Q: A loop tryptophan stands out in the binding site of this target, a JAB1/MPN/MOV34 metalloenzyme domain-containing protein from Chloroflexota. The binder is an 80-residue minibinder.

Target sequence: MEQQAIPYLALEKGAQEALLDDVSQRAEIEACGVLLGQMDMDGNWLVEQAQPLQNTAGSPVYFEFEPGELLETELLHSGSVIGVYHSHPTGFPRASQTDRDNMQRVNLEQQIPWVWLIISGPFDAGFLQRAQGSLAAAPLIAYHHFEGVGLKNIPIHLA

Starting binder: GLDVDVENFTDEDLKKFVDKIKELRDAGNFEELEELLKELEEILKEVRKINKEETEFTETEKELIPLIVEFLPERFRYVR

The two are predicted to dock like this:
Amino acid sequence: MEQQAIPYLALEKGAQEALLDDVSQRAEIEACGVLLGQMDMDGNWLVEQAQPLQNTAGSPVYFEFEPGELLETELLHSGSVIGVYHSHPTGFPRASQTDRDNMQRVNLEQQIPWVWLIISGPFDAGFLQRAQGSLAAAPLIAYHHFEGVGLKNIPIHLA
Amino acid sequence: GLDVDVENFTDEDLKKFVDKIKELRDAGNFEELEELLKELEEILKEVRKINKEETEFTETEKELIPLIVEFLPERFRYVR
């Protein structure tokens, strides 16, 4: 088997707008939710929309989904949940140790091929207007934990 | 695993499985309970793919969801 290029994460305009709205509305805590779309034959994550979910921790440095809400969301969007996002309103531009542990558990131990997107702040009152519908207005990083390889940064393509 | 025709899967079919889940719980047969819940989740996901326009849960689905949350806790602990 020949070595393949790292797959990418593509964010359509609808997804970017939903993410911008969420991180600006919940600017003082970690905004979080699911990425909705399809994986293509090459393993790329083609994200068409984002669905915000409750952060039960309500924290600027930690997020936690309500399990019932997550399950209901996965069922309502069956086959379309391809990743998870959260924000770092503090501005920290990388995954925390907790984030990395979660990514390993889900991607490696549970064999769920989610991509992980982190959107870093701060998200001040003028942020949404300055962004004009593009997530390029914020620091972004994406990850996936590959079996046998470990955690890798995923290139991000903004539509 | 379960041999199910997802194209003709009804809420009554689901109710029979939920009743079986409750019997296994009451009998303390938690290993079989967890296996059945995992299979039911997969079936329901496939059924929901076929019926994408359904935006509400049936009463039986509302019974199943908390059972999955209660008895498959490892599924959710790492998404936090």

What kind of evidence is there?

A: Every structure and binding effect here is a computed prediction, not an experimental finding. Each candidate is built on the incumbent, the best design so far, and compared with it.

Q: Does E41->I/V69->T bind better or worse than the start?

A: Better; predicted binding improves. In helix 3, T69 keeps valine's contact with target P67 and adds L71. In helix 2, I41 grazes target L75 instead of L71. Other contacts shift too, so neither substitution earns the credit alone. Both carry forward in the new incumbent.

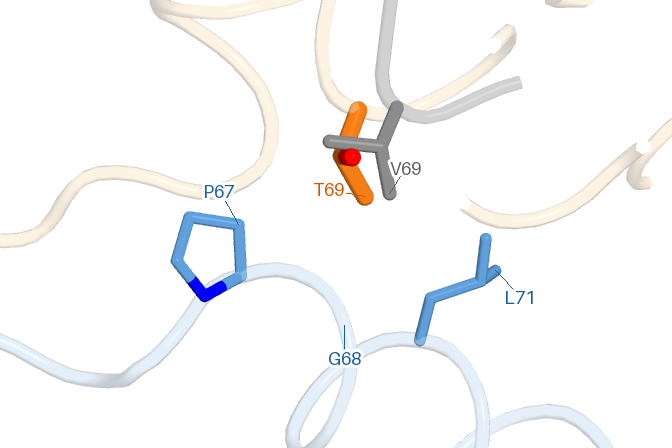
V69->T beside target P67, G68 and L71, with the old side chain gray, the new one orange and target residues blue. These views use one predicted model apiece and draw its polar contacts as dashes; some don't hold up in repeat predictions, and the text doesn't count them.

Q: F57->Y/E74->Y in the binder's loops: good idea or bad?

A: Bad; predicted binding drops sharply. F57 rests against target E72, L75 and L76, and the backbone of binder E74 hydrogen-bonds to target R105 and Q110. The candidate cannot be placed reliably on the target, so contacts cannot say which tyrosine is responsible.

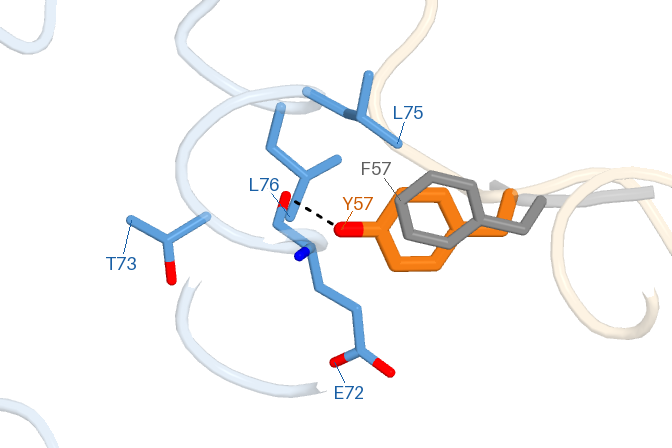
F57->Y with target E72, T73, L75 and L76.

Q: Does K49->P/R80->H weaken binding?

A: Yes, in the prediction it does. At the binder's tip, H80 keeps arginine's hydrogen bond to the target V61 backbone and adds others to E30, S96 and D99. P49 still meets target S78, but binder K45 loses its hold there. Proline may distort helix 2 and outweigh the new bonds, though its effect is not isolated.

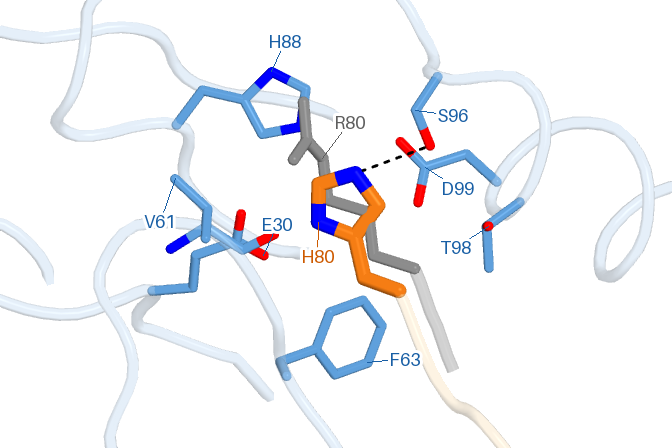
R80->H with target E30, V61, F63, S96, T98 and D99.

Q: Is binding worse or better with E74->D/Y78->R in the binder's tail?

A: Much worse, as modelled. D74 preserves the backbone bonds to target R105 and Q110. Y78, however, nestles among target F65, L70, V106 and W114, whereas R78 makes only a backbone hydrogen bond to R105. Trading a ring for a charge at this hydrophobic pocket is the likelier cause.

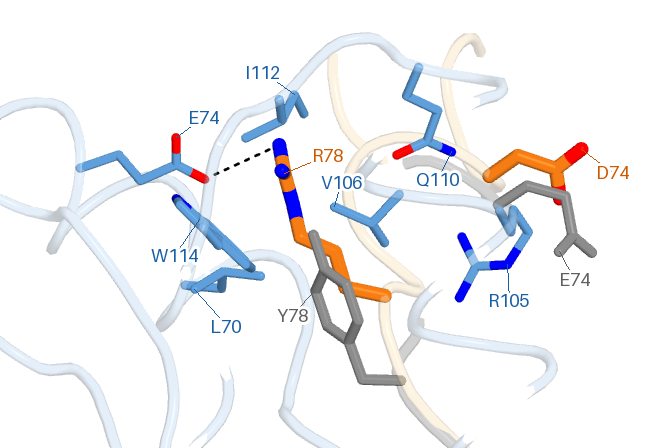
Y78->R/E74->D with target L70, R105, V106, Q110 and W114.

Q: How does V79->I compare with the incumbent?

A: Better; computed binding improves. This tail residue keeps its backbone hydrogen bond to target N102, while its side chain moves from target E64 to T98. Binder R80 also gains contact with target E30. The extra carbon may seat the tail more snugly. I79 joins the incumbent.

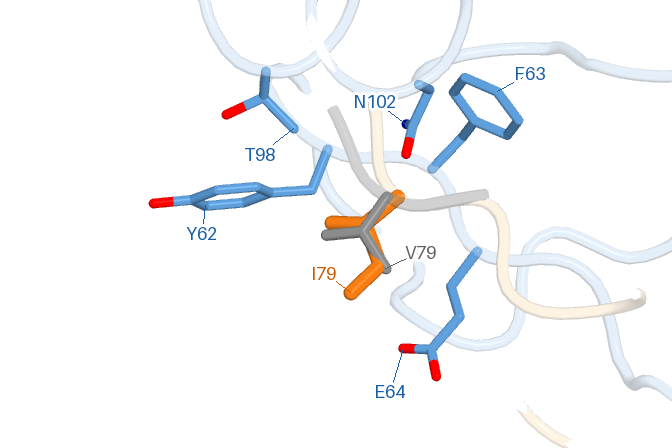
V79->I with target Y62, F63, E64, T98 and N102.

Q: Is F57->A a good idea?

A: No; predicted affinity falls steeply. Alanine only brushes target E72 and L75 and no longer reaches L76. Binder I65 and T69 also lose contacts with target L71 and P67, suggesting that the ring both covers the leucines and steadies helix 3.

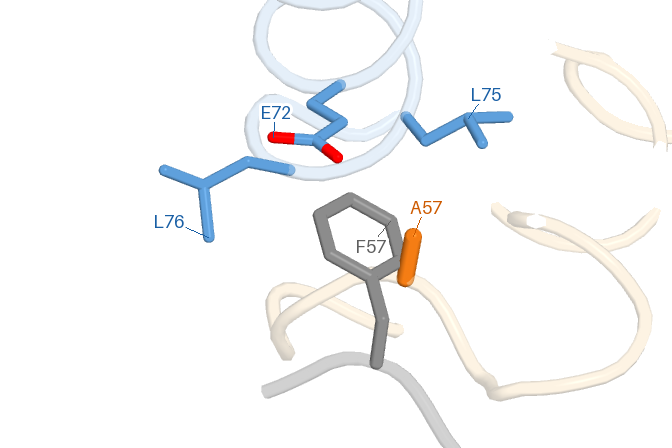
F57->A with target E72, L75 and L76.

Q: Does I68->S/I79->Y weaken binding?

A: Yes, it is expected to. In helix 3, isoleucine lies against target L71, which the small, polar serine scarcely reaches. Y79 only skims the target, giving up close contact with T98 and the backbone bond to N102. Either loss could matter.

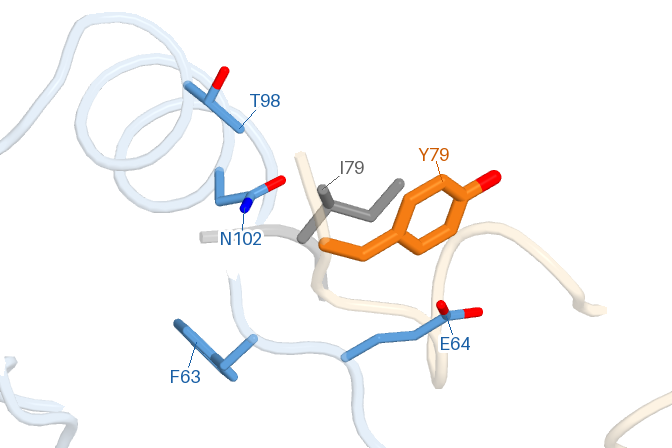
I79->Y with target F63, E64, T98 and N102.

Q: Worse or better with K49->R/F76->Y?

A: Far worse, by prediction. R49 loosens lysine's contact with target S78. In the tail, Y76 keeps phenylalanine's contacts with target P67, L70 and L71 and adds a hydrogen bond to target E74, but binder R77 loses its backbone bond to target R105. The hydroxyl may pull the tail out of position, though R49 could also be responsible.

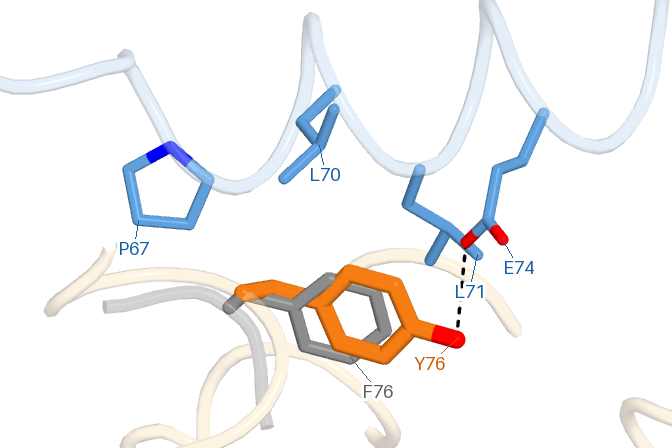
F76->Y with target P67, L70, L71 and E74.

Q: Would I41->M/T55->F bind better or worse?

A: Worse; modelled binding drops a long way. I41 and the loop residue T55 sit at the rim, lightly touching target L75 and L76 respectively. No dependable binding arrangement emerges for the candidate, so the cause stays open.

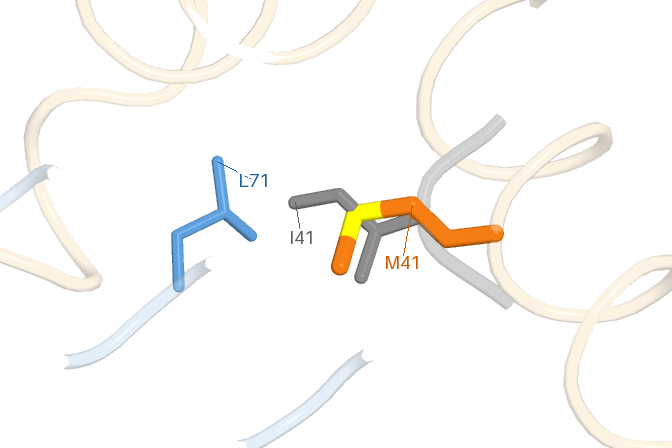
I41->M with target L71.

Q: Good idea or bad: K20->I?

A: Bad; computed affinity falls heavily. Neither residue at this helix 1 position makes lasting contact with the target, and the only change is a new hydrogen bond from binder R48 to the target L75 backbone. The contacts do not explain this result.

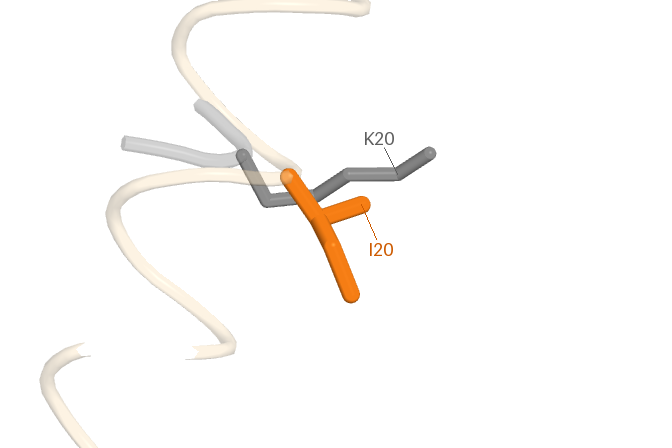
K20->I, with no target residue near enough to draw.

Q: Does R75->Q weaken binding?

A: Yes, greatly, in the model. Binder R75 forms a salt bridge with target E74 and leans on I112; neutral glutamine merely grazes target Q110. Binder K45 loses its own salt bridge to target E74 as well. Charge pairing with that glutamate appears to help anchor both the tail and helix 2.

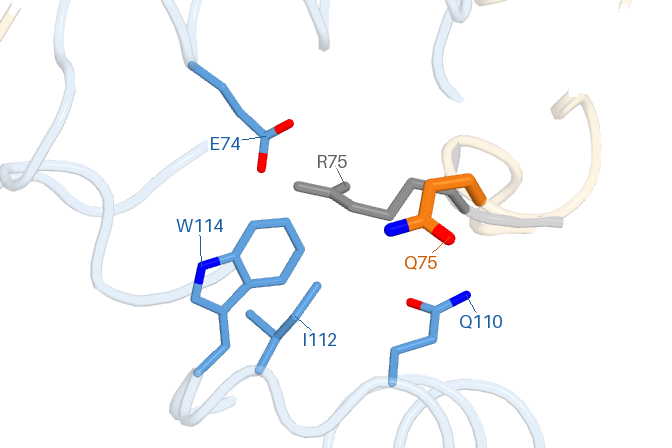
R75->Q with target E74, Q110, I112 and W114.

Q: Is binding worse or better with F76->L?

A: Predicted to be much worse. Leucine retains target P67 and L71 but loses L70, and binder E74 loses its backbone bond to target R105. Being hydrophobic seems insufficient here; the spot probably needs the reach of phenylalanine's ring.

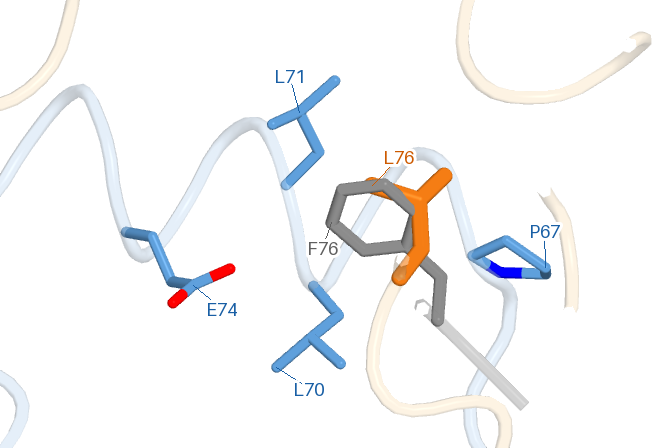
F76->L with target P67, L70, L71 and E74.

Q: Does K49->R/T55->W bind better or worse than the incumbent?

A: Worse; expected binding drops sharply. R49 again slackens the contact with target S78, and W55, despite its bulk, touches target L76 as faintly as threonine does. Binder E74 loses its backbone bond to target Q110. These modest changes hardly account for so large a fall.

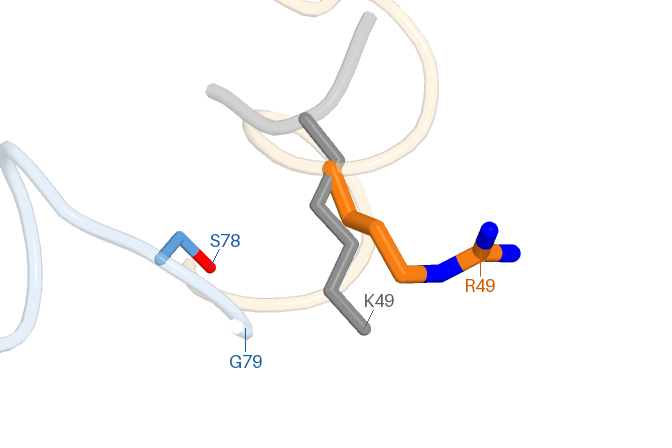
K49->R with target S78 and G79.

Q: And I79->H, good idea or bad?

A: Bad; predicted binding drops. Histidine lies against target E64, giving up T98 and the backbone bond to N102. Valine and isoleucine both keep that bond, while histidine and tyrosine lose it, so a branched aliphatic side chain probably suits the tail's shape better than a ring.

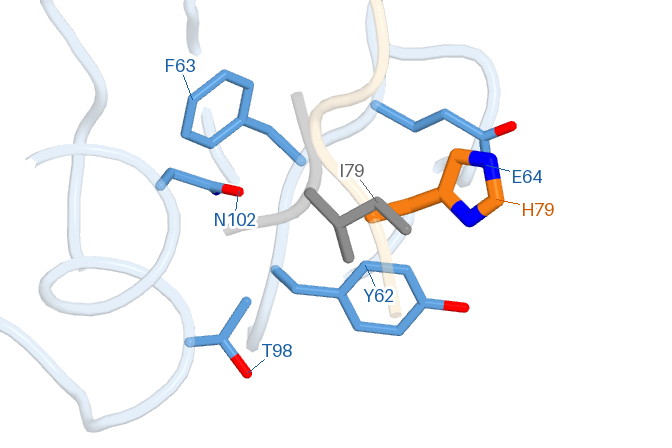
I79->H with target Y62, F63, E64, T98 and N102.

Q: Does R80->Y weaken binding?

A: Yes, as computed. Tyrosine keeps target Y62 and F63 and adds T98, but loses E30 and V61, including the hydrogen bond to V61's backbone. Arginine's length and positive charge plausibly suit this acidic corner.

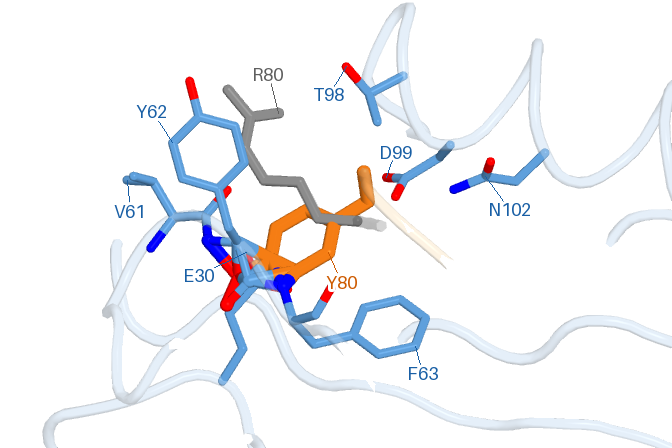
R80->Y with target E30, V61, Y62, F63 and T98.

Q: Worse or better with I41->H/E74->Q in the binder?

A: Far worse in the prediction. H41 trades a faint touch on target L75 for a hydrogen bond to target E74. Binder Q74 keeps the backbone bonds to target R105 and Q110 but lacks glutamate's charge, which may complement R105. Binder F76 and Y78 slip from target L70 and F63 respectively. The two substitutions' effects cannot be separated.

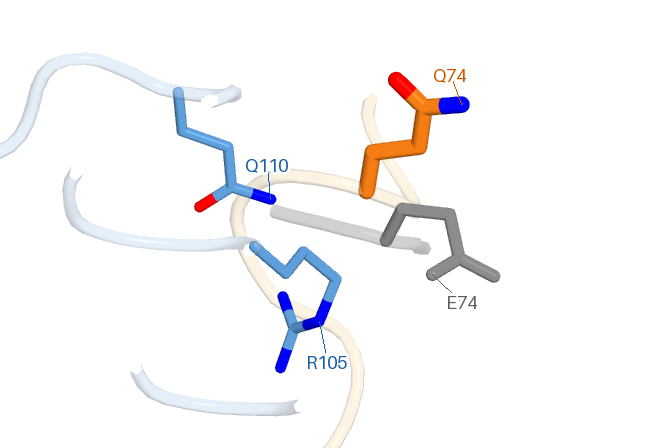
Binder E74->Q with target R105 and Q110.

Q: Which design comes out best overall?

A: The one carrying E41->I/V69->T/V79->I. It is predicted to bind far better than the start, with a confidently modelled interface.

Its sequence: GLDVDVENFTDEDLKKFVDKIKELRDAGNFEELEELLKELIEILKEVRKINKEETEFTETEKELIPLITEFLPERFRYIR

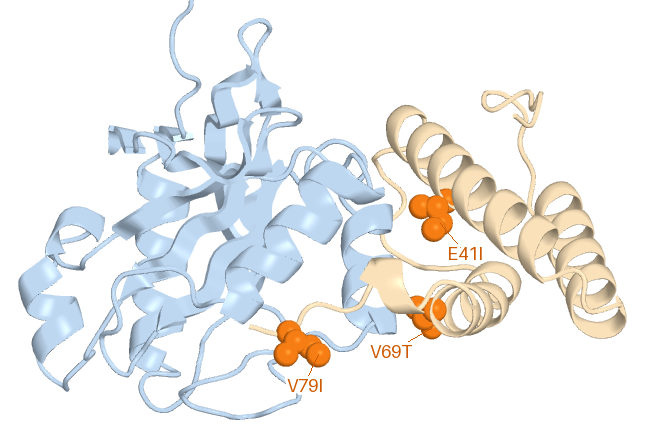
The whole final complex, with the target pale blue, the binder pale orange and side chains that differ from the start as orange spheres.

Q: What does this target want from a binder?

A: The predictions favor covering its hydrophobic helix face, from P67 to L76, with binder L44, F57, I65, I68, T69 and F76. Phenylalanine is preferred at 57 and 76, where smaller replacements each fare far worse. They also favor positive side chains at binder 45 and 75, paired with target E74.

Along the tail, the favored design sets Y78 in the pocket of target F63, F65, L70, V106, W114 and W116, followed by a branched aliphatic residue at 79, preferably isoleucine, and arginine at 80. The tail's backbone hydrogen-bonds to target N102, R105 and Q110.

The predictions argue against rings at binder 79, tyrosine at 80, glutamine at 75 and isoleucine at 20, even though that position is off the interface. On the weaker evidence of paired substitutions, they also discourage charge at 78, bulk at 55, and replacing binder K49 or E74. An added hydrogen bond alone is no assurance of better predicted binding.